# Shaping a nanobody against a charged surface of RepA

A surface that mixes charged and greasy side chains poses a chemical problem. Covering the greasy ones is rewarding, but stripping water from nearby charges is costly unless they receive new partners. The site studied here, on replication protein RepA from a Candidatus Lokiarchaeota archaeon, was such a mixture, with lysines and glutamates lying among isoleucines and a leucine.

Target sequence: MEENRDNQKISAKRVMIKDLKKMEIGSQVQITGFVKGNIEEEKILLDDRTGEITIDIKKLKFPFKTDDLINVFAKVKPTMEGEKKLEAIFFQDMSNLNFDHFQKLYDVKKELTK

Starting nanobody: QVQLVETGGGLVQAGGSLRLSCAASGRTSSIVVMAWFRQAPGTEREFVALISRSGNTNYADSVKGRFVISRDNDKNMAYLQMNSLKSEDTAIYYCGADPIYVPGGDHEPEDYDYWGQGTQVTVSS

This is the structural model for those sequences.
Amino acid sequence: MEENRDNQKISAKRVMIKDLKKMEIGSQVQITGFVKGNIEEEKILLDDRTGEITIDIKKLKFPFKTDDLINVFAKVKPTMEGEKKLEAIFFQDMSNLNFDHFQKLYDVKKELTK
Amino acid sequence: QVQLVETGGGLVQAGGSLRLSCAASGRTSSIVVMAWFRQAPGTEREFVALISRSGNTNYADSVKGRFVISRDNDKNMAYLQMNSLKSEDTAIYYCGADPIYVPGGDHEPEDYDYWGQGTQVTVSS
């Protein structure tokens, strides 16, 4: 194996919500967006200006409030119907991020990896 | 699973009003966008209106100013208030729902994971 290093790195692809339906079940993703609410304390609503999605946070402490900018690491998991849902693993505070520049970089990188 | 059930259809005279309701049940906390589509005989299912969980709305041009979509997130309900009805509004109205909302999108039937069975609206002259 080319990388015979047993260090496992959690690889989480950075995606915008508009592109989430393309992600495969079992993959890990990171989504940067604004908190828009908490649903029954089991899910959050996240808005990254390209869409809205709910993310399951049931087992995690969530110290953020509406309009905070965060990055969410999540697993793409199946529902009983074979549809996709997101389960959060980990959050990062992104309050110092220039979100407009971040989105421009994402679009450029997406074009380079077509 | 998410189930959607439409109610409120019926026969109404042109110029009249009708209010459609869509009740969602099951794993409804994942629903972000709810929408109404309609299908007249011999046509494809066409977009009418949508509403996101945060309250963003969009309407087909043919219904702007006459129809109002709303939702009650606590009751898992979406509503379509239809005013100034015309014979062209005669159709089966379907409620759709999806876990992802994309601004400027969600106008195609293929954008929605869940559908109701539909309710008939008939507008007589």
């Amino acid at each position: 194996m080319e990388e015979n290093r047993d260090n496992q790195k959690i690889s989480a692809k950075r995606v915008m919500i508009k592109d989430l339906k393309k992600m495969e079940i079992g993959s890990q993703v990171q989504i940067t967006g604004f908190v828009k609410g908490n649903i029954e304390e089991e899910k959050i609503l996240l808005d990254d200006r390209t869409g809205e999605i709910t993310i399951d946070i049931k087992k995690l402490k969530f110290p953020f409030k509406t309009d905070d900018l965060i990055n969410v690491f999540a697993k793409v998991k199946p529902t009983m119907e074979g549809e996709k849902k997101l389960e959060a693993i980990f959050f990062q505070d992104m309050s110092n991020l220039n979100f407009d520049h971040f989105q421009k970089l994402y679009d450029v990188k997406k074009e380079l990896t077509k | 699973q998410v189930q959607l059930v439409e109610t409120g259809g019926g026969l109404v005279q042109a110029g009249g009003s009708l209010r459609l309701s869509c009740a969602a049940s099951g794993r409804t906390s994942s629903i972000v966008v709810m929408a109404w589509f309609r299908q007249a005989p011999g046509t494809e299912r066409e977009f009418v209106a949508l509403i996101s969980r945060s309250g963003n709305t969009n309407y087909a041009d043919s219904v702007k100013g006459r129809f109002v979509i709303s939702r009650d997130n606590d009751k898992n309900m979406a509503y379509l208030q239809m005013n100034s009805l015309k014979s062209e509004d005669t159709a089966i109205y379907y409620c759709g729902a999806d876990p992802i909302y994309v601004p400027g999108g969600d106008h195609e039937p293929e954008d929605y994971d869940y559908w109701g069975q539909g309710t008939q609206v008939t507008v007589s002259s």

All complexes were modelled, and all binding outcomes are predictions drawn from them, not measurements. Residues are numbered sequentially along each chain, not by an antibody scheme. Mutations always refer to the binder, and each variant was built on the running best.

## CDR1, CDR2 and the target's strands

The first variant combined S29T in CDR1 with G104P in CDR3, and was predicted to bind far more tightly than the start. S29 had touched only target K43, whereas threonine, with its extra methyl, also reached I39 and E40. Position 104 made no lasting contact either way, though proline may have stiffened the loop. Both mutations were carried forward.

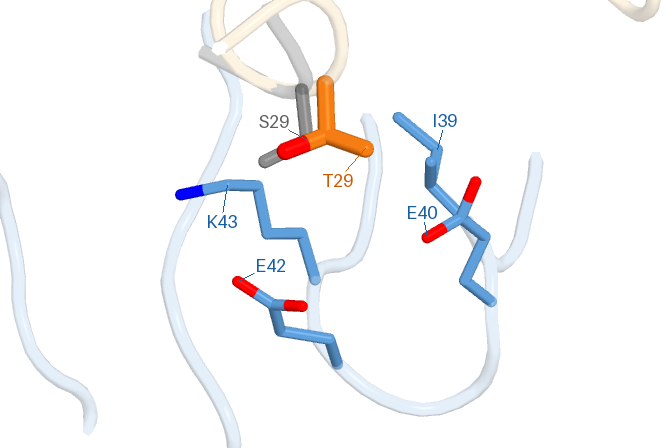
S29T beside target I39, E40, E42 and K43, with the old side chain gray, the new one orange and target residues blue. Here and below, any dashes link polar atoms that lie close in one sampled model; only those that persist from model to model count as bonds in the text.

Between the running best and a variant with R53N in CDR2 and D98H in CDR3, the predictions strongly favored the running best. Binder R53 had lain against target I39 and L45, and binder D98 had formed a salt bridge with target K21. The variant could not be placed reliably, so the fate of these contacts was unknown.

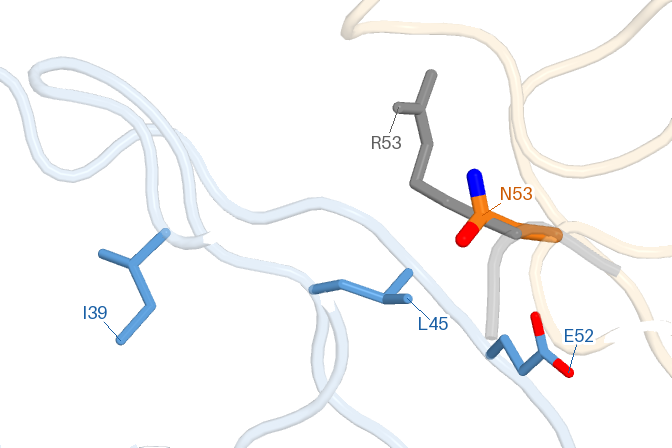
R53N with target I39, L45 and E52.

With T29W and V32K in CDR1, predicted binding was far weaker, and no dependable pose emerged. Binder V32 had nestled against target L45, E52 and I53. A charged lysine plausibly suited that partly greasy spot poorly, though the bulky tryptophan may also have interfered.

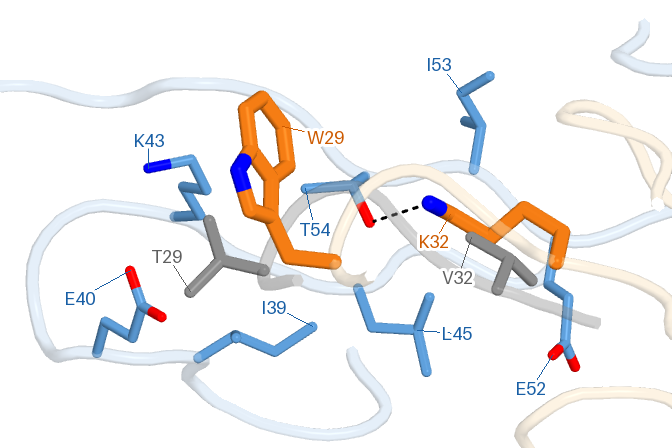
V32K and T29W with target I39, K43, L45, E52 and I53.

The CDR2 variant S52T with R53S also appeared, when modelled, a much weaker binder. Its placement was uncertain. Binder S52 had hydrogen-bonded to target E52, and although threonine keeps a hydroxyl, its branching may not have fitted.

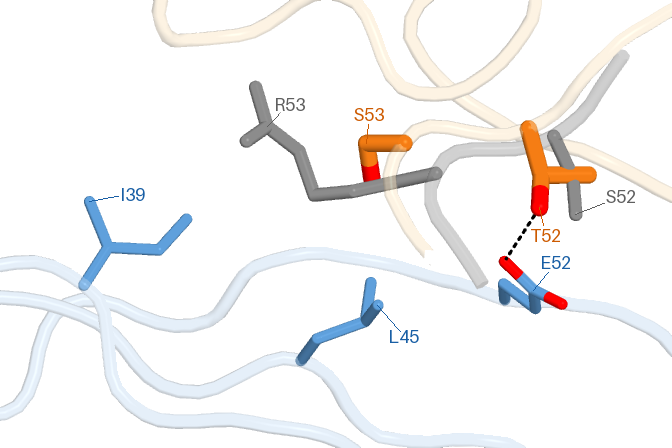
R53S and S52T with target I39, L45 and E52.

R53G, paired with D113N in CDR3, was expected to bind on par with the running best. Glycine gave up the packing on target I39 and L45 but made a backbone hydrogen bond to E52, while binder N56 lost its bond to that glutamate. N113 replaced a like-charge encounter with target E83 by a hydrogen bond. Gains and losses may have cancelled, and neither mutation was kept.

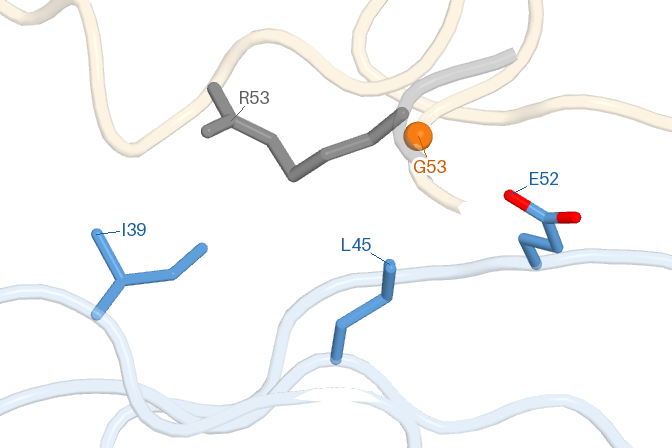
R53G with target I39, L45 and E52.

## CDR3 and the surroundings of target E52

S54H in CDR2 with Y101H in CDR3 gave a far looser predicted binder, with no trustworthy pose. Both original residues had engaged target E52, S54 through hydrogen bonds and Y101 through packing and backbone pairing. Which histidine mattered could not be told.

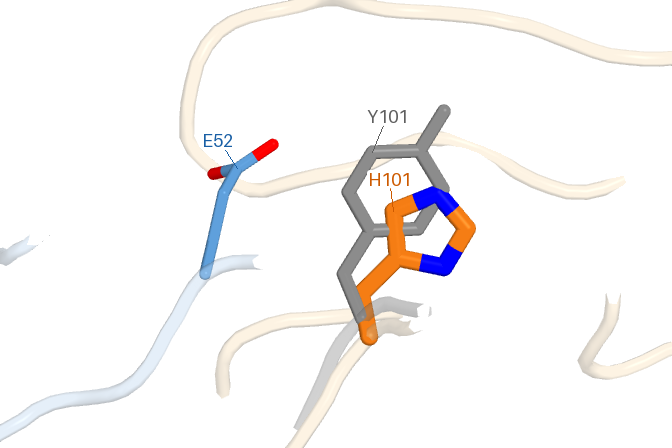
Y101H with target E52.

Set against the running best, the CDR3 variant P103I with D113Y was the better predicted binder. Proline had only grazed target T50 and G51; isoleucine, which has the backbone NH that proline lacks, packed on them and paired with the T50 backbone. Y113 removed an acid near target E83, covered E81, G82 and E83, and hydrogen-bonded to the E81 backbone. Both mutations were kept.

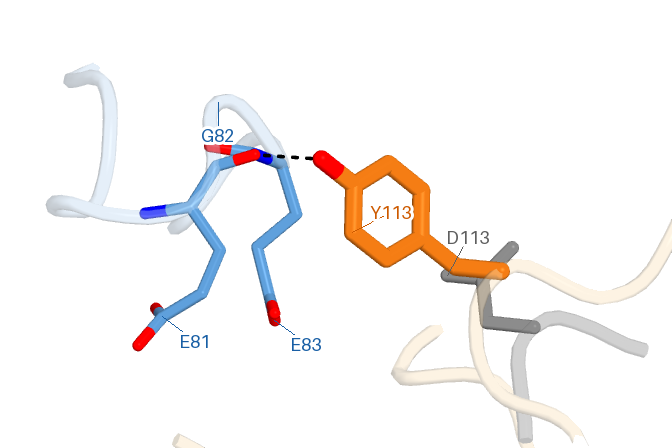
D113Y with target E81, G82 and E83.

With R27K and V32R in CDR1, computed binding fell sharply. R32 gained a salt bridge to target E52 and still touched L45 and I53. However, K27 lost the arginine's salt bridge to target E81, and binder T29 lost its packing. As with lysine earlier, a long cation at position 32 may have disturbed the loop.

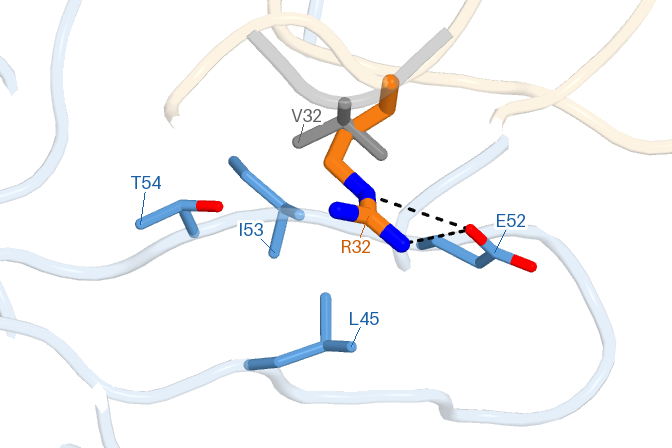
V32R with target L45, E52, I53 and T54.

The CDR3 variant Y101L with Y114W emerged from modelling as a stronger binder. Leucine gave up contact with target G51 but preserved the backbone pairing with E52, so that bond needed no aromatic ring. W114 still packed on target E83, and hydrogen-bonded to E81 instead of E83. Binder T29 also gained a bond to target E42. Both mutations joined the running best.

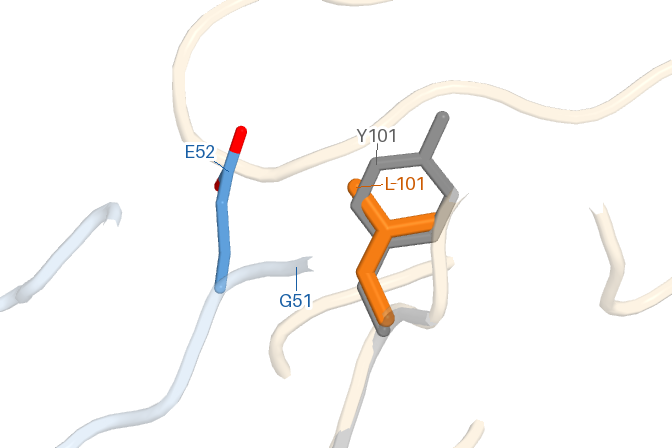
Y101L with target G51 and E52.

## The target's helix and acidic turn

V102Y with G105E, both in CDR3, was expected to bind more weakly than the running best. Tyrosine extended the valine's contact with target K18 to K21, while E105 found no steady partner. Binder D111 traded a backbone bond to K21 for a salt bridge, but binder D98 and I100 lost their hold on that lysine, perhaps a poor exchange.

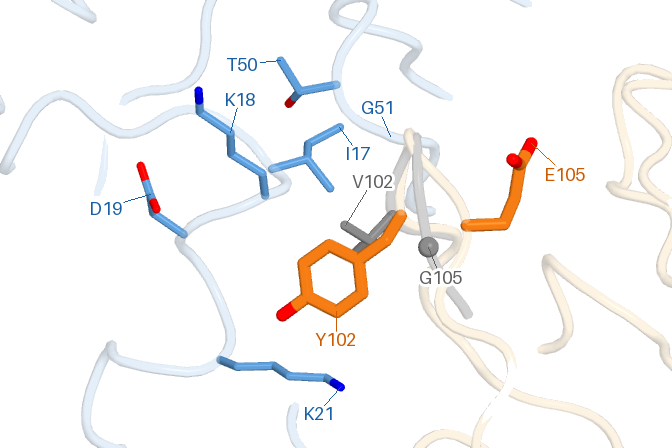
V102Y and G105E near target I17, K18, D19, K21, T50 and G51.

S52E in CDR2 with Y113W in CDR3 yielded a far looser predicted binder whose pose remained unresolved. The first mutation put an acid where serine had bonded to target E52, inviting repulsion. The second replaced a tyrosine that had bonded to the backbone of target E81 and E83, and its separate effect was unknown.

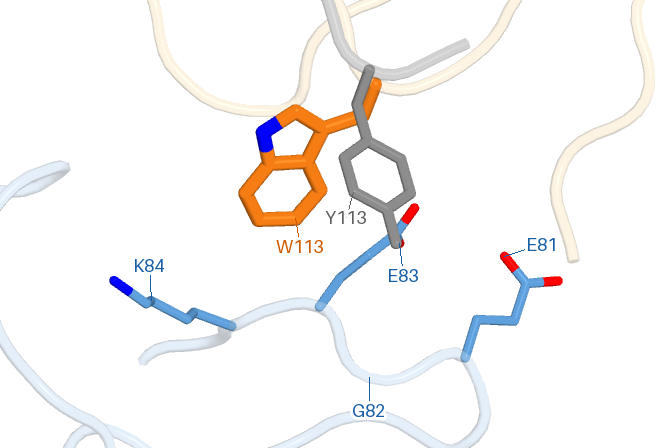
Y113W with target E81, G82, E83 and K84.

Compared with a variant carrying R27Y in CDR1 and I100V in CDR3, the running best was predicted to bind better. R27 had formed salt bridges with target E81 and E83, whereas the uncharged tyrosine merely brushed K43. The shorter valine retained target I53 but no longer reached K21.

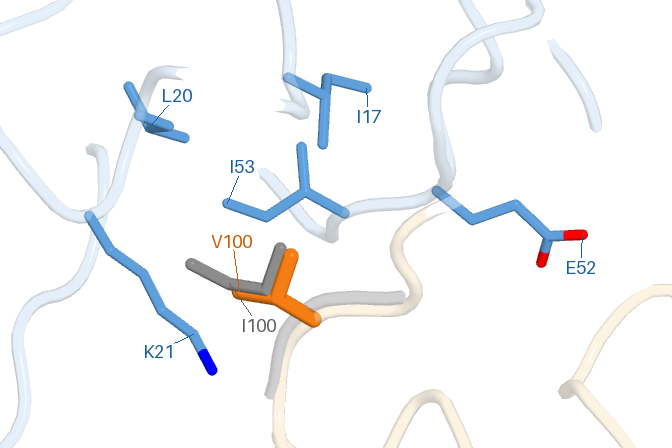
I100V with target I17, L20, K21, E52 and I53.

With T29I and I100F at the same two loops, modelled binding was much weaker. I29 kept target I39 and K43 but lost E40 and, lacking a hydroxyl, the bond to E42. F100 added contact with target L20, yet binder R27 lost its salt bridges and binder S54 its backbone bond to E52. The larger ring may have shifted the fit.

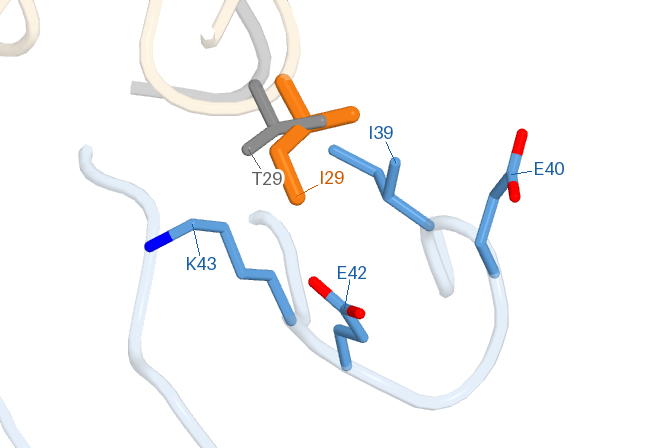
T29I with target I39, E40, E42 and K43.

## The strand edge and its neighbors

V33A in CDR1 with V102Y in CDR3 looked the stronger binder in the models. Position 33 had no steady target contact before or after. This time Y102 left the K18 contact behind, packing on target G51 and E52 and pairing with the E52 backbone, while binder I100 paired with target T54. CDR3 had apparently slid along the strand, and binder R27 lost its salt bridges. The tyrosine's effect thus seemed to depend on its partner mutation. Both were carried forward.

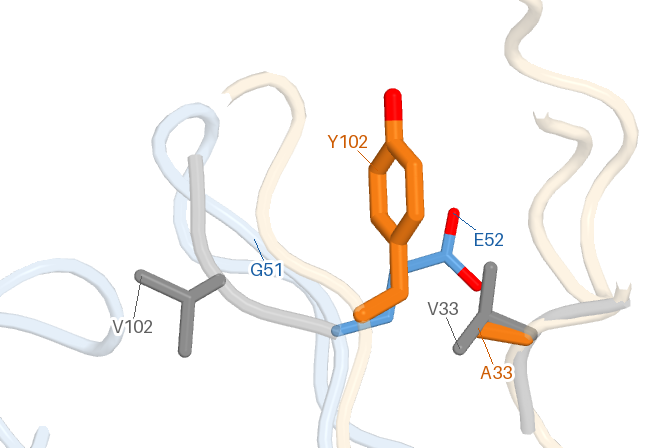
V102Y and V33A with target G51 and E52, the old binder laid onto the new pose.

The CDR2 variant R53Y with S54R was expected to bind about as well as the running best, and was not adopted. Y53 kept the packing on target I39 and L45. R54 lost the serine's side-chain bond to E52 and gained a salt bridge to target D47, but approached the like-charged K36, which may have offset the gain.

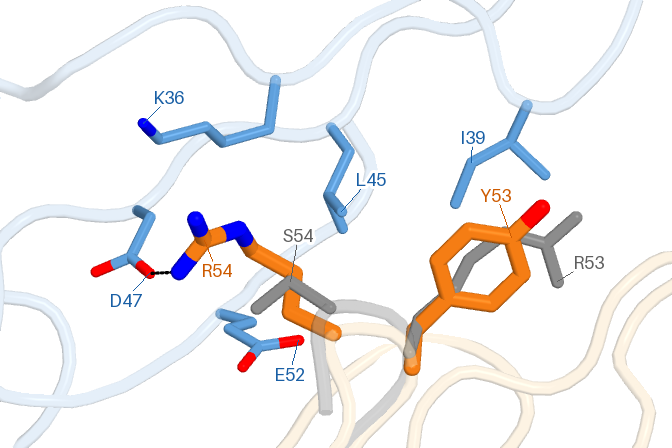
S54R and R53Y with target K36, I39, L45, D47 and E52.

S54T in CDR2 with D98E in CDR3 produced a far looser predicted binder. T54 kept a hydrogen bond to target E52 but lost the backbone one. E98 escaped the aspartate's closeness to target E83 without finding a partner. Binder V32 lost target L45, and Y102 lost G51, suggesting that these conservative changes had unsettled the loops.

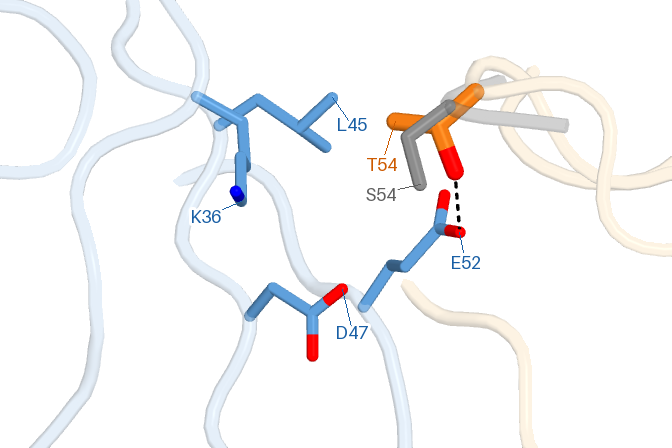
S54T with target K36, L45, D47 and E52.

Between the running best and the CDR3 variant L101R with D106E, the predictions favored the running best by a wide margin. R101 touched target K21 and I53 as leucine had, but brought positive charge to a lysine and a greasy side chain. D106 had formed a salt bridge with K21, which the longer glutamate hardly reached. Either change could have been responsible.

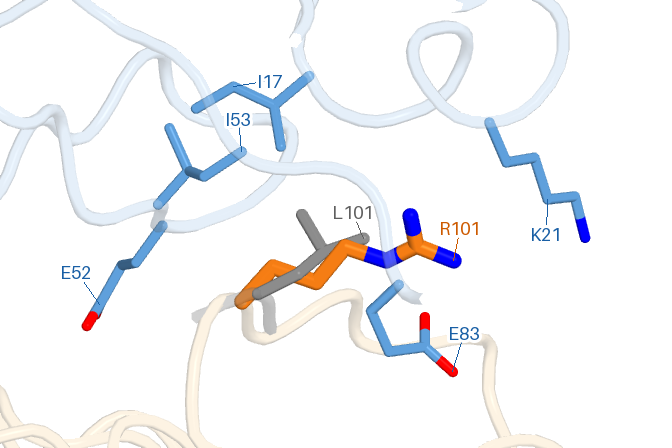
L101R with target I17, K21, E52, I53 and E83.

## What the site asks of a binder

The overall best design carried S29T, V33A, Y101L, V102Y, P103I, G104P, D113Y and Y114W. Its interface was modelled with confidence, and it was predicted to bind far better than the start.

Final nanobody: QVQLVETGGGLVQAGGSLRLSCAASGRTTSIVAMAWFRQAPGTEREFVALISRSGNTNYADSVKGRFVISRDNDKNMAYLQMNSLKSEDTAIYYCGADPILYIPGDHEPEDYYWWGQGTQVTVSS

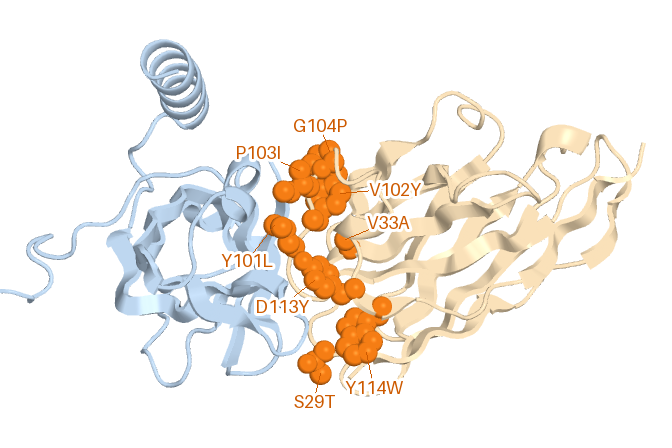
The whole final complex, with the target pale blue, the binder pale orange and side chains that differ from the start as orange spheres.

Because mutations came in pairs, the preferences at single positions are inferences. The predictions favored a binder organized around target E52, with hydrogen bonds from binder S52, S54 and N56, and with the backbones of Y102 and I100 paired to the target's strand at E52 and T54. They favored aliphatic side chains at binder 32, 100, 101 and 103, covering target L45, I53 and the stems of K18 and K21. Aspartates at binder 106 and 111 complemented target K21, while aromatics at 113 and 114 lay over the turn around target E81. Binder 53 was more tolerant, with arginine or tyrosine covering target I39 and L45.

The predictions disfavored variants with cations at binder 32 or 101, a larger residue at 52, a resized side chain at 100, or bulky hydrophobes at 29. Variants replacing binder R27 or D98 also fared poorly, although the final contacts did not explain a need for either. New salt bridges were no guarantee of better predicted binding when existing packing or backbone bonds were lost.